# Swap by Swap: Reading a Binder for YopX Protein

The target is YopX protein.

Target sequence: MRELKFRVWDGTEMHYPPRKGDITSFVLTQNGEVWNSDNCPLTPEEEKSIVVMQYTGLKDKNGKEIYEGDILQYIWKSANGAEWKETQQVFIGEHTSEEMGNIIVGVHTGSLSLDKDGAEKYEVIGNVHENPELLKK

Starting binder: GEERIRRAIRRARNRLLSMDNSDAEALPLKFAFIRIMREARDDASGFARLASLPPEERSEKLDALRENFPDALRRRPELADLIDAAQ

Modelled complex:
């Protein structure tokens, strides 16, 4: 069975799935609603601030779990010794690349699908909620 | 003409995107090609822009692939041929 878990950005901090023995901050109902730990629907105020991000099922080069909204970095050297760096945001869903013209469905970084072999070459360096500056030019 | 160049670029893109990322140079080569397509974009279509460049400019952009990935292209003659056809 595929591991199903998510993290929640509440507008000020990130909440990851709890470790064994820890109390959860949020629950997901069978129909996809996010509730607080008191088993109550979120208030309208809470809902405005909430972003739910799925675990992709993939891990980076260090074994760190990759979630939707993570920022990945890939560094390599070309044959002529030049250093290359790519910084990419992680998405889940359907996307059409304007640069490449292809349609991508699933876990991706905008221009490329992200699979297990690709994910293992990246390092998670942050996420768009805690580190939005990492995507700025 | 230009239609033949666009077709070559599209076929090269498809071949490159299908490369298995377990291959040591697959991901870097994919990013190098994406950068070429991005640099050619002044509007919504990188294929059309790259294909419409003067041959000298298009060749300069595509030659970077040979300069940075000579072994990967030597191992993949069909991809190398498609890149040559795009110049």
């Amino acid at each position: 069975m595929r591991e199903l878990k998510f993290r929640v950005w509440d507008g000020t901090e990130m909440h990851y799935p709890p470790r064994k023995g820890d109390i959860t901050s949020f629950v997901l109902t069978q129909n996809g609603e996010v509730w607080n730990s008191d088993n109550c629907p979120l208030t309208p105020e809470e809902e405005k601030s909430i972003v739910v991000m799925q675990y992709t099922g993939l891990k980076d080069k260090n074994g760190k779990e990759i979630y939707e909204g993570d920022i990945l970095q890939y560094i390599w050297k070309s044959a002529n010794g030049a250093e290359w760096k790519e910084t990419q945001q992680v998405f889940i869903g359907e996307h059409t690349s304007e640069e490449m013209g292809n349609i991508i469905v699933g876990v991706h970084t905008g221009s490329l699908s992200l699979d297990k072999d690709g994910a293992e070459k990246y390092e998670v360096i942050g996420n768009v909620h805690e580190n939005p500056e990492l995507l700025k030019k | 003409g230009e239609e033949r160049i666009r077709r070559a670029i599209r076929r090269a893109r498809n071949r490159l995107l299908s490369m298995d990322n377990s291959d040591a140079e697959a991901l870097p080569l994919k990013f190098a090609f994406i950068r070429i397509m991005r640099e050619a974009r002044d509007d919504a279509s990188g294929f059309a822009r790259l294909a419409s460049l003067p041959p000298e400019e298009r060749s300069e952009k595509l030659d970077a692939l040979r300069e940075n990935f000579p072994d990967a292209l030597r191992r993949r003659p069909e991809l190398a041929d498609l890149i040559d056809a795009a110049q």

Every structure here, and every verdict on binding, is a model's computed estimate rather than a laboratory measurement.

## Round 1

The starting design is the first reference. What happens with K30Q + F31E + F47I + F69I? On the binder's helix 2, K30 lies against the target's L112, while F31 covers the target's Y74, W76, E86, Q88, L112 and Y122. F47, on helix 3, touches M100, and F69, in a loop, only grazes W76.

The combination is less likely to bind, by the model, so the reference stays as it was. E31 gains hydrogen bonds to the target's Q88 and Y122 but keeps packing only on W76 and E86. Q30 still meets L112, I47 loses M100, and I69 pairs backbone to backbone with A79. One plausible cost is E31's negative charge beside the target's E86, though four swaps share the result.

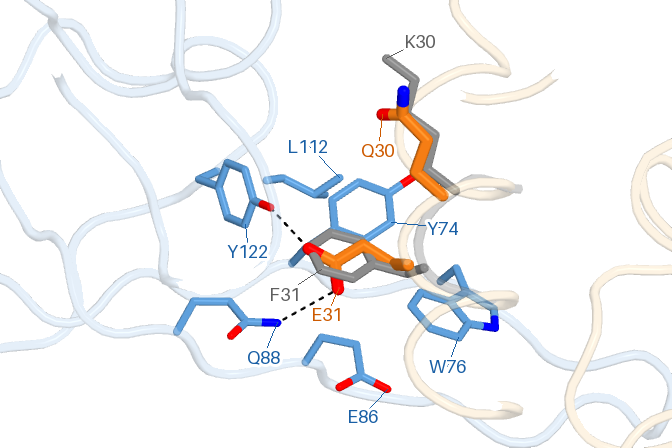
Close-up of F31E and K30Q, with the old side chains gray, the new ones orange and the target's residues, including W76, E86 and L112, blue. These views use one predicted model apiece and draw its polar contacts as dashes; the text counts only contacts that most of the models share.

## Round 2

Would L27F + F31H + R35D + N68Q suit the same surface? The binder's L27 packs on the target's Y74, K121 and Y122, next to F31's patch. R35, also on helix 2, packs on W84, bonds to the backbone of K85 and forms a salt bridge with E86. N68, on helix 4, hydrogen-bonds to S78 and N80 and pairs through its backbone with A79.

Together these swaps are predicted to be strongly damaging, and none is kept. F27 holds its neighbors and adds G118, but H31 covers less, and Q68 trades its hydrogen bonds for packing on W84. D35 now sits near the target's E86, where two negative charges probably repel; the share of each swap remains unknown.

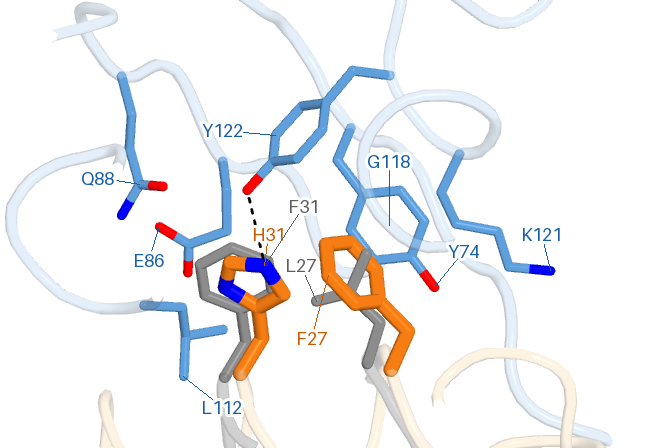
Close-up of L27F and F31H near the target's Y74, E86, L112, K121 and Y122.

## Round 3

Can D42P matter when D42, in the loop after the binder's helix 2, has no steady contact with the target?

It is predicted to be advantageous, and P42 joins the reference. The new proline touches nothing on the target either, and nearby A32 even loses its packing on W84. The contacts therefore don't explain the gain. Proline restricts a backbone, so a steadier loop is possible, but that is only an inference.

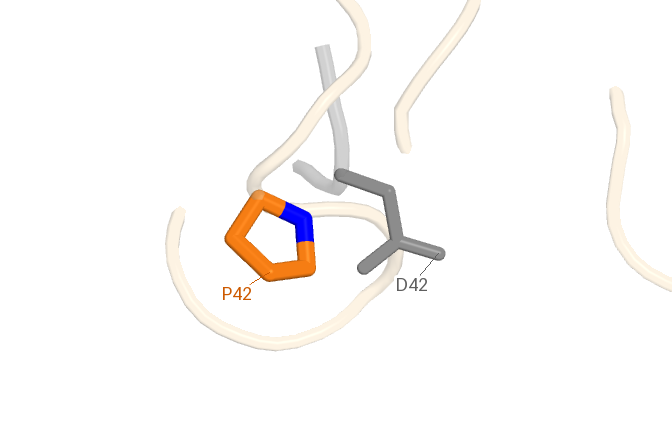
Close-up of D42P, where no target residue is close enough to be drawn.

## Round 4

With P42 in place, how does N21Q + D23E + P28F + I34L fare? In the loop before helix 2, the binder's N21 hydrogen-bonds to the target's D115 and packs on D117 and G118, while D23 just grazes K121. On helix 2, P28 rests on Y74 and W76, and I34 packs on E99, M100, S111 and L112.

The model finds this version much less likely to bind; the reference is unchanged. It offers no trustworthy placement for the variant, so new contacts can't be read. Phenylalanine is much bulkier than proline and may crowd position 28, but the other three swaps could be to blame.

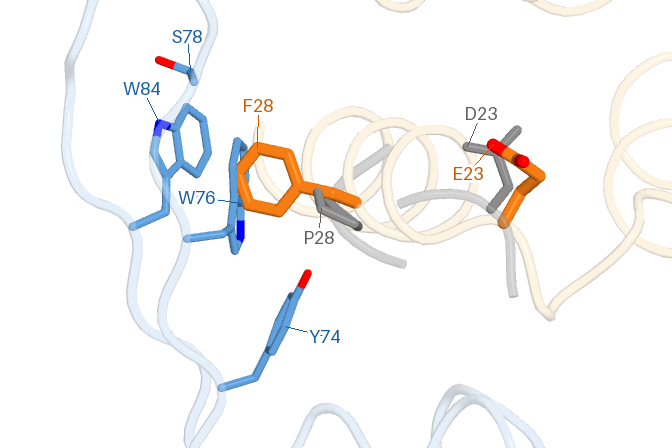
Close-up of P28F and D23E, the variant laid onto the earlier design's pose, with the target's Y74, W76, S78 and W84.

## Round 5

Does a greasier pair, P28M + K30L, improve helix 2? The binder's P28 covers the target's Y74 and W76, and K30 lies along L112.

The pair is predicted to be severely harmful, and the reference keeps P28 and K30. Again the docked position is too uncertain to interpret. L30 should suit L112 on polarity alone, so simple greasy matching doesn't account for the drop, and the two swaps can't be separated.

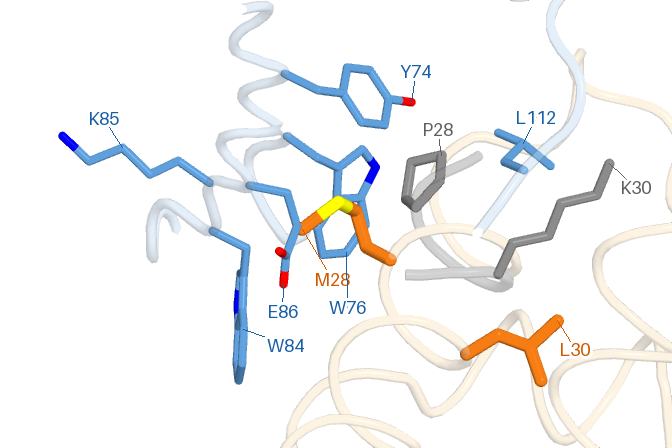
Close-up of P28M and K30L, with the target's Y74, W76, W84, E86 and L112 among the residues drawn.

## Round 6

What about D20E + S22M + R38Y + E67I, spread over three regions of the binder? D20, in the loop after helix 1, sits near the target's D117, a like charge; S22 packs on that same residue. R38, on helix 2, forms a salt bridge with E99, and E67, on helix 4, skims A79.

This set is far less likely to bind, by the model, and is dropped. No reliable pose emerges. Tyrosine can't replace arginine's positive charge opposite the target's E99, which may contribute, but the round doesn't isolate R38Y.

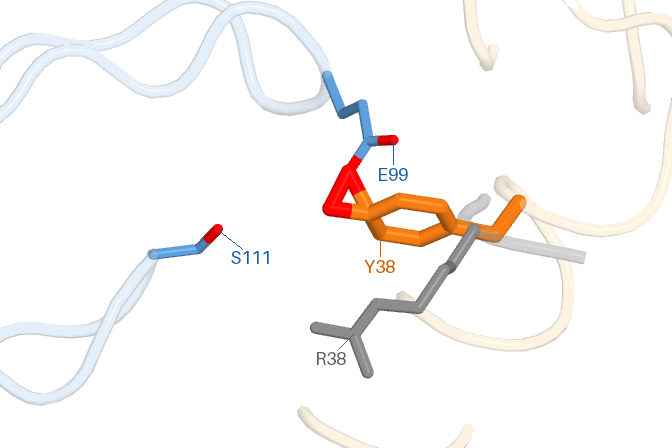
Close-up of R38Y, with the target's E99 and S111.

## Round 7

Can the binder absorb N21P + F33I + I34E + M37F? N21 bonds to the target's D115 and packs on D117 and G118. On helix 2, F33 packs on M100, I34 on E99, M100, S111 and L112, and M37 on E99.

Predicted to be heavily damaging, the group is set aside. The model can't settle where the variant sits. E34 would bring a negative charge to a spot lined by the target's M100, L112 and already negative E99, a likely mismatch, though not a proven cause among four swaps.

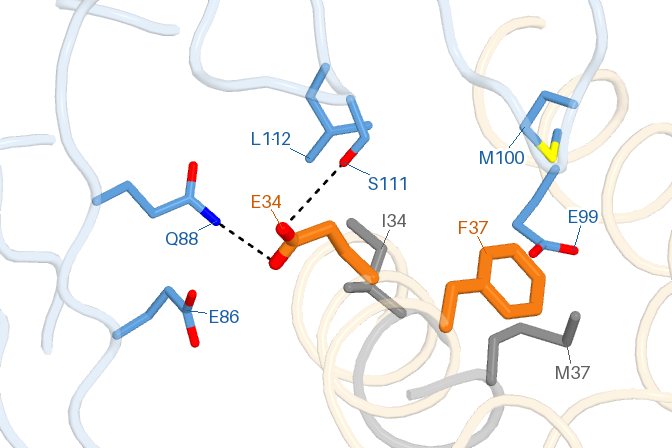
Close-up of I34E and M37F, with the target's E99, M100, S111 and L112 among the residues drawn.

## Round 8

E67M is tried alone. Does trading a charged side chain for a nonpolar one on helix 4 change anything, given that the binder's E67 only skims the target's A79?

It is predicted to be harmless: binding looks about as likely as before, so the reference keeps E67. M67 skims A79 just as lightly. With so little contact on either side of the swap, a small effect is unsurprising.

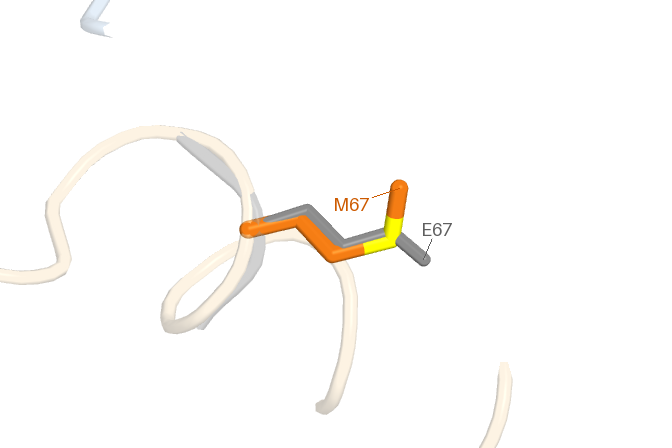
Close-up of E67M, where no target residue is close enough to be drawn.

## Round 9

Now K30V, also alone. The binder's K30 packs on the target's L112 from helix 2; will valine serve there?

By the model, binding becomes much less likely, and K30 stays. No dependable contacts can be listed for V30. Valine is shorter and uncharged, so the loss of lysine's reach or charge may matter, but a single contact with L112 doesn't explain so large a fall.

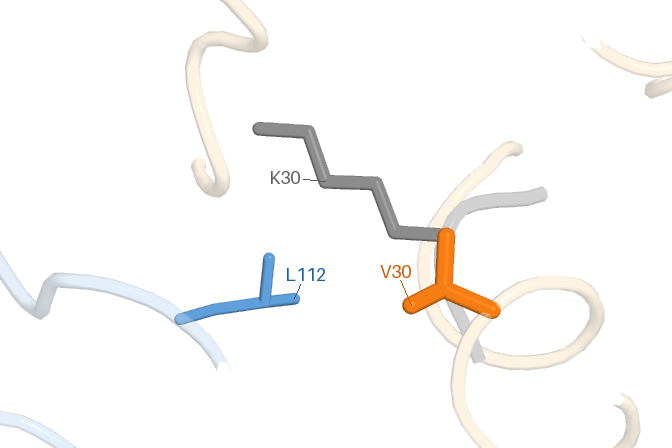
Close-up of K30V beside the target's L112.

## Round 10

How does F31D + R38F compare with the reference? The binder's F31 packs on the target's Y74, E86, Q88, L112 and Y122; R38 forms its salt bridge with E99.

The two swaps are predicted to be very harmful together, and neither is carried forward. The pose is again unresolved. D31 would place a negative charge near the target's E86, while F38 gives up a positive one near E99. Both changes look unfavorable on charge, and their shares can't be divided.

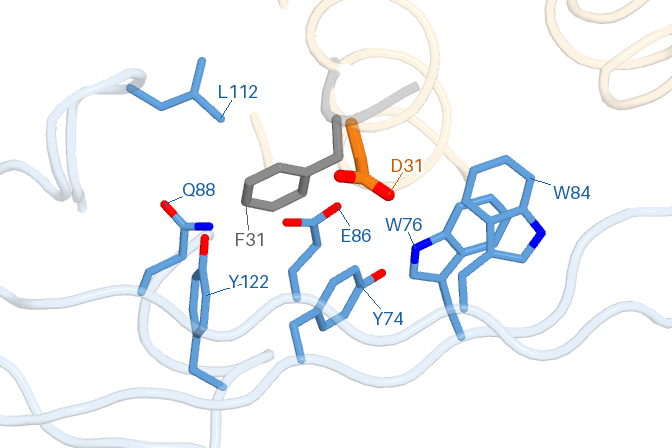
Close-up of F31D, the variant laid onto the earlier design's pose, with the target's Y74, W76, E86, L112 and Y122 among the residues drawn.

## Round 11

Next comes L17F + L27K + P28S + R49H. The binder's L17, on helix 1, packs on the target's M100 and N102. L27 covers Y74, K121 and Y122, P28 covers Y74 and W76, and R49, on helix 3, grazes E98. Does the new mix hold?

The model rates it far less likely to bind, and the reference is untouched. It gives no clear placement. K27 would bring a positive charge toward the target's own K121, a probable source of repulsion, but three other swaps accompany it.

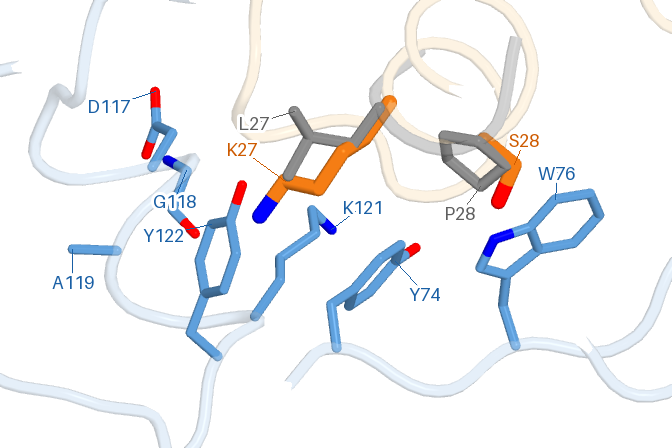
Close-up of L27K and P28S, the variant laid onto the earlier design's pose, with the target's Y74, W76, K121 and Y122 among the residues drawn.

## Round 12

Are two arginines dispensable? R13G + R35I removes both. From helix 1, the binder's R13 packs on the target's M100 and hydrogen-bonds to its backbone; R35 packs on W84, bonds to K85's backbone and pairs with E86.

The pair is predicted to be tolerated, with no real change either way, so the reference keeps both arginines. G13 touches nothing steadily, but I35 packs on W76, W84 and E86. That nonpolar packing may offset the lost polar contacts.

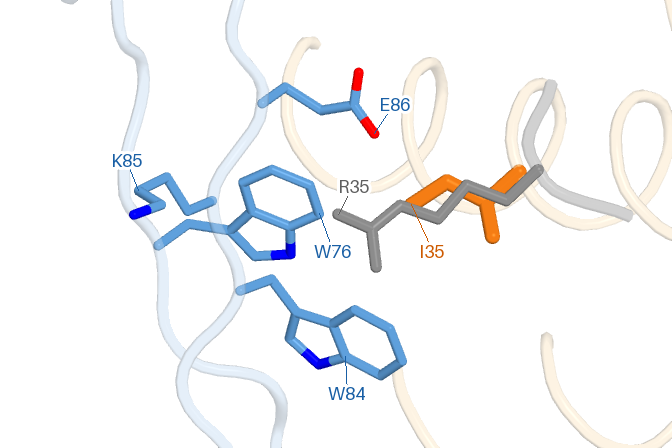
Close-up of R35I, with the target's W76, W84, K85 and E86.

## Round 13

What does P28E + F31L do to the middle of helix 2? The binder's P28 rests on the target's Y74 and W76, and F31 on Y74, E86, Q88, L112 and Y122.

It is predicted to be helpful, and both swaps enter the reference. E28 keeps P28's two contacts and adds a hydrogen bond to the target's Y74. L31 packs on fewer residues, W76 and E86, yet remains nonpolar. The added polar bond may help, though the pair came together and neither swap can claim the gain.

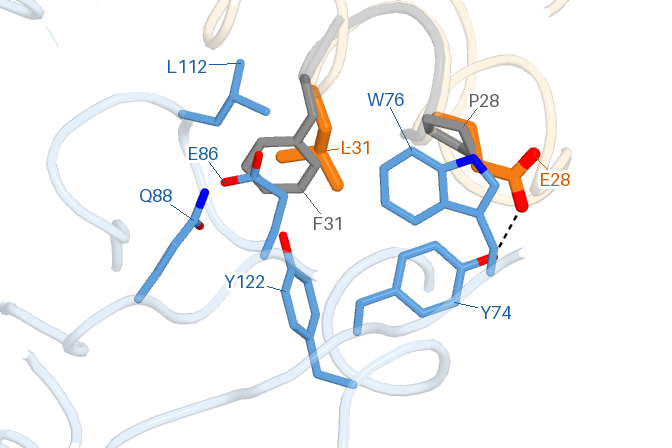
Close-up of P28E and F31L, with the target's Y74, W76, E86, L112 and Y122 among the residues drawn.

## Round 14

Starting from E28 and L31, how does A24P + I34V + R38K + F47P score? The binder's A24, in a loop, touches the target's K121. I34 packs on E99, M100, S111 and L112; R38 has salt bridges with E86 and E99 and a hydrogen bond to S111; F47 grazes M100.

This version is more likely to bind, by the model, and all four swaps are kept. V34 still covers M100, S111 and L112, K38 packs on E99, and P47 grazes M100. P24 loses K121, but E28 now forms a salt bridge with it. Keeping position 34 nonpolar and 38 positive fits the surroundings, although the gain can't be assigned.

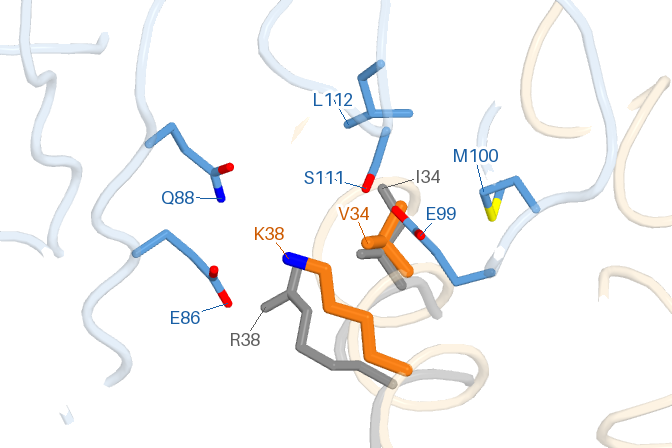
Close-up of I34V and R38K, with the target's E86, E99, M100, S111 and L112 among the residues drawn.

## Round 15

Can L27Y + L31I + G46A + R49L refine that reference? The binder's L27 packs on the target's Y74, G118, K121 and Y122, and L31 on Y74, W76, E86 and L112. G46, in a loop, pairs backbone to backbone with E98; R49 packs on E99.

The set is predicted to be damaging and is not adopted. Y27 gains a hydrogen bond to Y122 but loses Y74 and G118, I31 loses L112, A46 swaps its E98 bond for packing on E99, and L49 has no steady contact. Lost packing may outweigh the new bond, with no single swap identified as the cause.

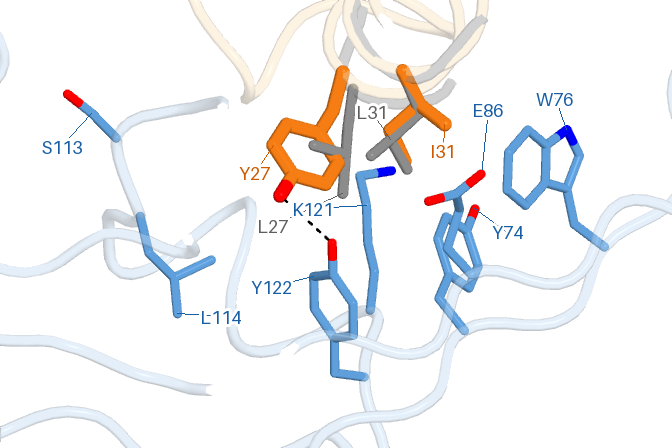
Close-up of L27Y and L31I, with the target's Y74, W76, E86, K121 and Y122 among the residues drawn.

## Round 16

And E28S + K30R + L31Y + F33R? The binder's E28 bonds to the target's Y74, packs on Y74 and W76 and pairs with K121. K30 packs on L112, L31 on Y74, W76, E86 and L112, and F33 on M100.

Binding is far less likely, by the model, and the reference stands. No pose can be trusted. S28 can't supply the negative charge that E28 offers to the target's K121, one possible loss among four changes.

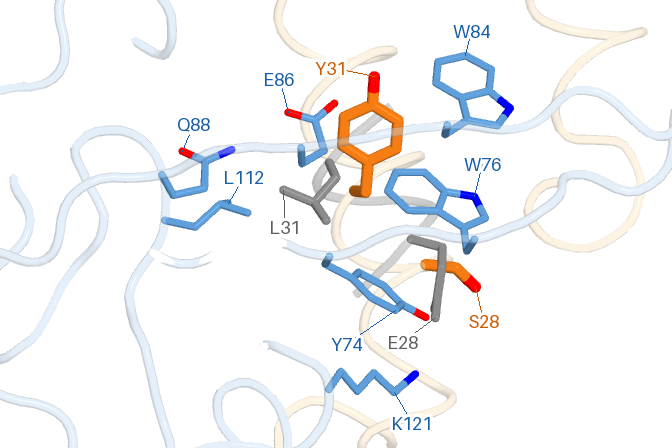
Close-up of E28S and L31Y, the variant laid onto the earlier design's pose, with the target's Y74, W76, E86, L112 and K121 among the residues drawn.

## Round 17

Finally, R13Y alone. The binder's R13 packs on the target's M100 and hydrogen-bonds to the backbones of M100 and G101. Does an aromatic ring do as well?

The swap is predicted to be harmful, so R13 remains. Y13 still packs on M100 and bonds to the backbone of S111, while the binder's R10 picks up a bond to M100's backbone. L17, however, loses M100. The broad ring may disturb its neighbor's fit.

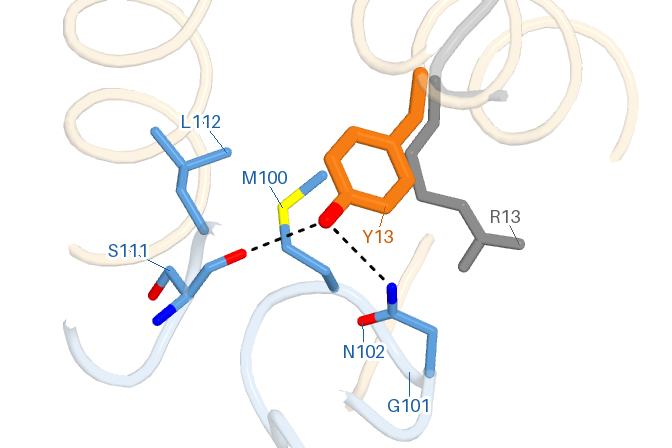
Close-up of R13Y, with the target's M100, G101, N102, S111 and L112.

## The best design

The overall best is the reference from round 14, carrying A24P, P28E, F31L, I34V, R38K, D42P and F47P. By the model, it is far more likely to bind than the starting design.

Final sequence: GEERIRRAIRRARNRLLSMDNSDPEALELKLAFVRIMKEARPDASGPARLASLPPEERSEKLDALRENFPDALRRRPELADLIDAAQ

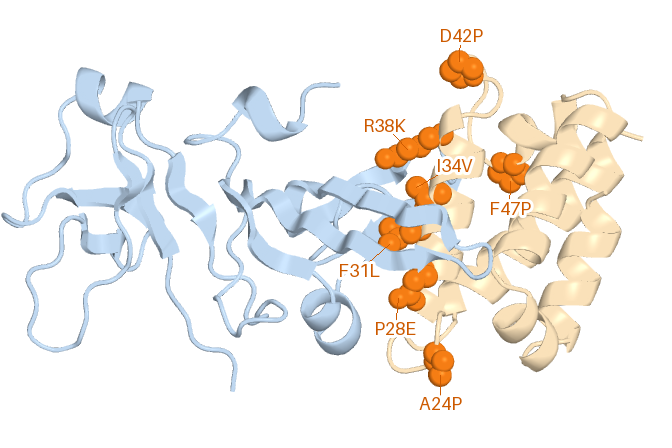
The whole final complex, with the target pale blue, the binder pale orange and the side chains that differ from the start shown as orange spheres.

## What this target wants from a binder

The predictions favor a helix 2 that matches a mixed surface. At its center, position 31 should be nonpolar: leucine sits in the best design, while acidic, histidine, tyrosine and isoleucine versions all fall, always in company. Leucine at 27 suits the target's Y74 and Y122; its replacements also fail only within groups. Position 34 favors a modest nonpolar side chain against M100 and L112, with valine accepted and glutamate best avoided.

Charge needs placing with care. Glutamate at 28 can meet the target's Y74 and K121, and a positive residue at 38 suits E99. Lysine at 30 is worth keeping: valine alone is strongly unfavorable there, for reasons the contacts leave open. Acidic residues near the target's E86 look risky at 31 and 35. Isoleucine at 35 is tolerated alongside R13G, so R35's salt bridge may not be essential.

At the edges, N21 and N68 make polar contacts worth preserving, though no round tests either alone. Tyrosine at 13 is best avoided. Position 67 is permissive toward methionine, and proline at 42 is favored without touching the target, a reminder that a contact list doesn't explain everything.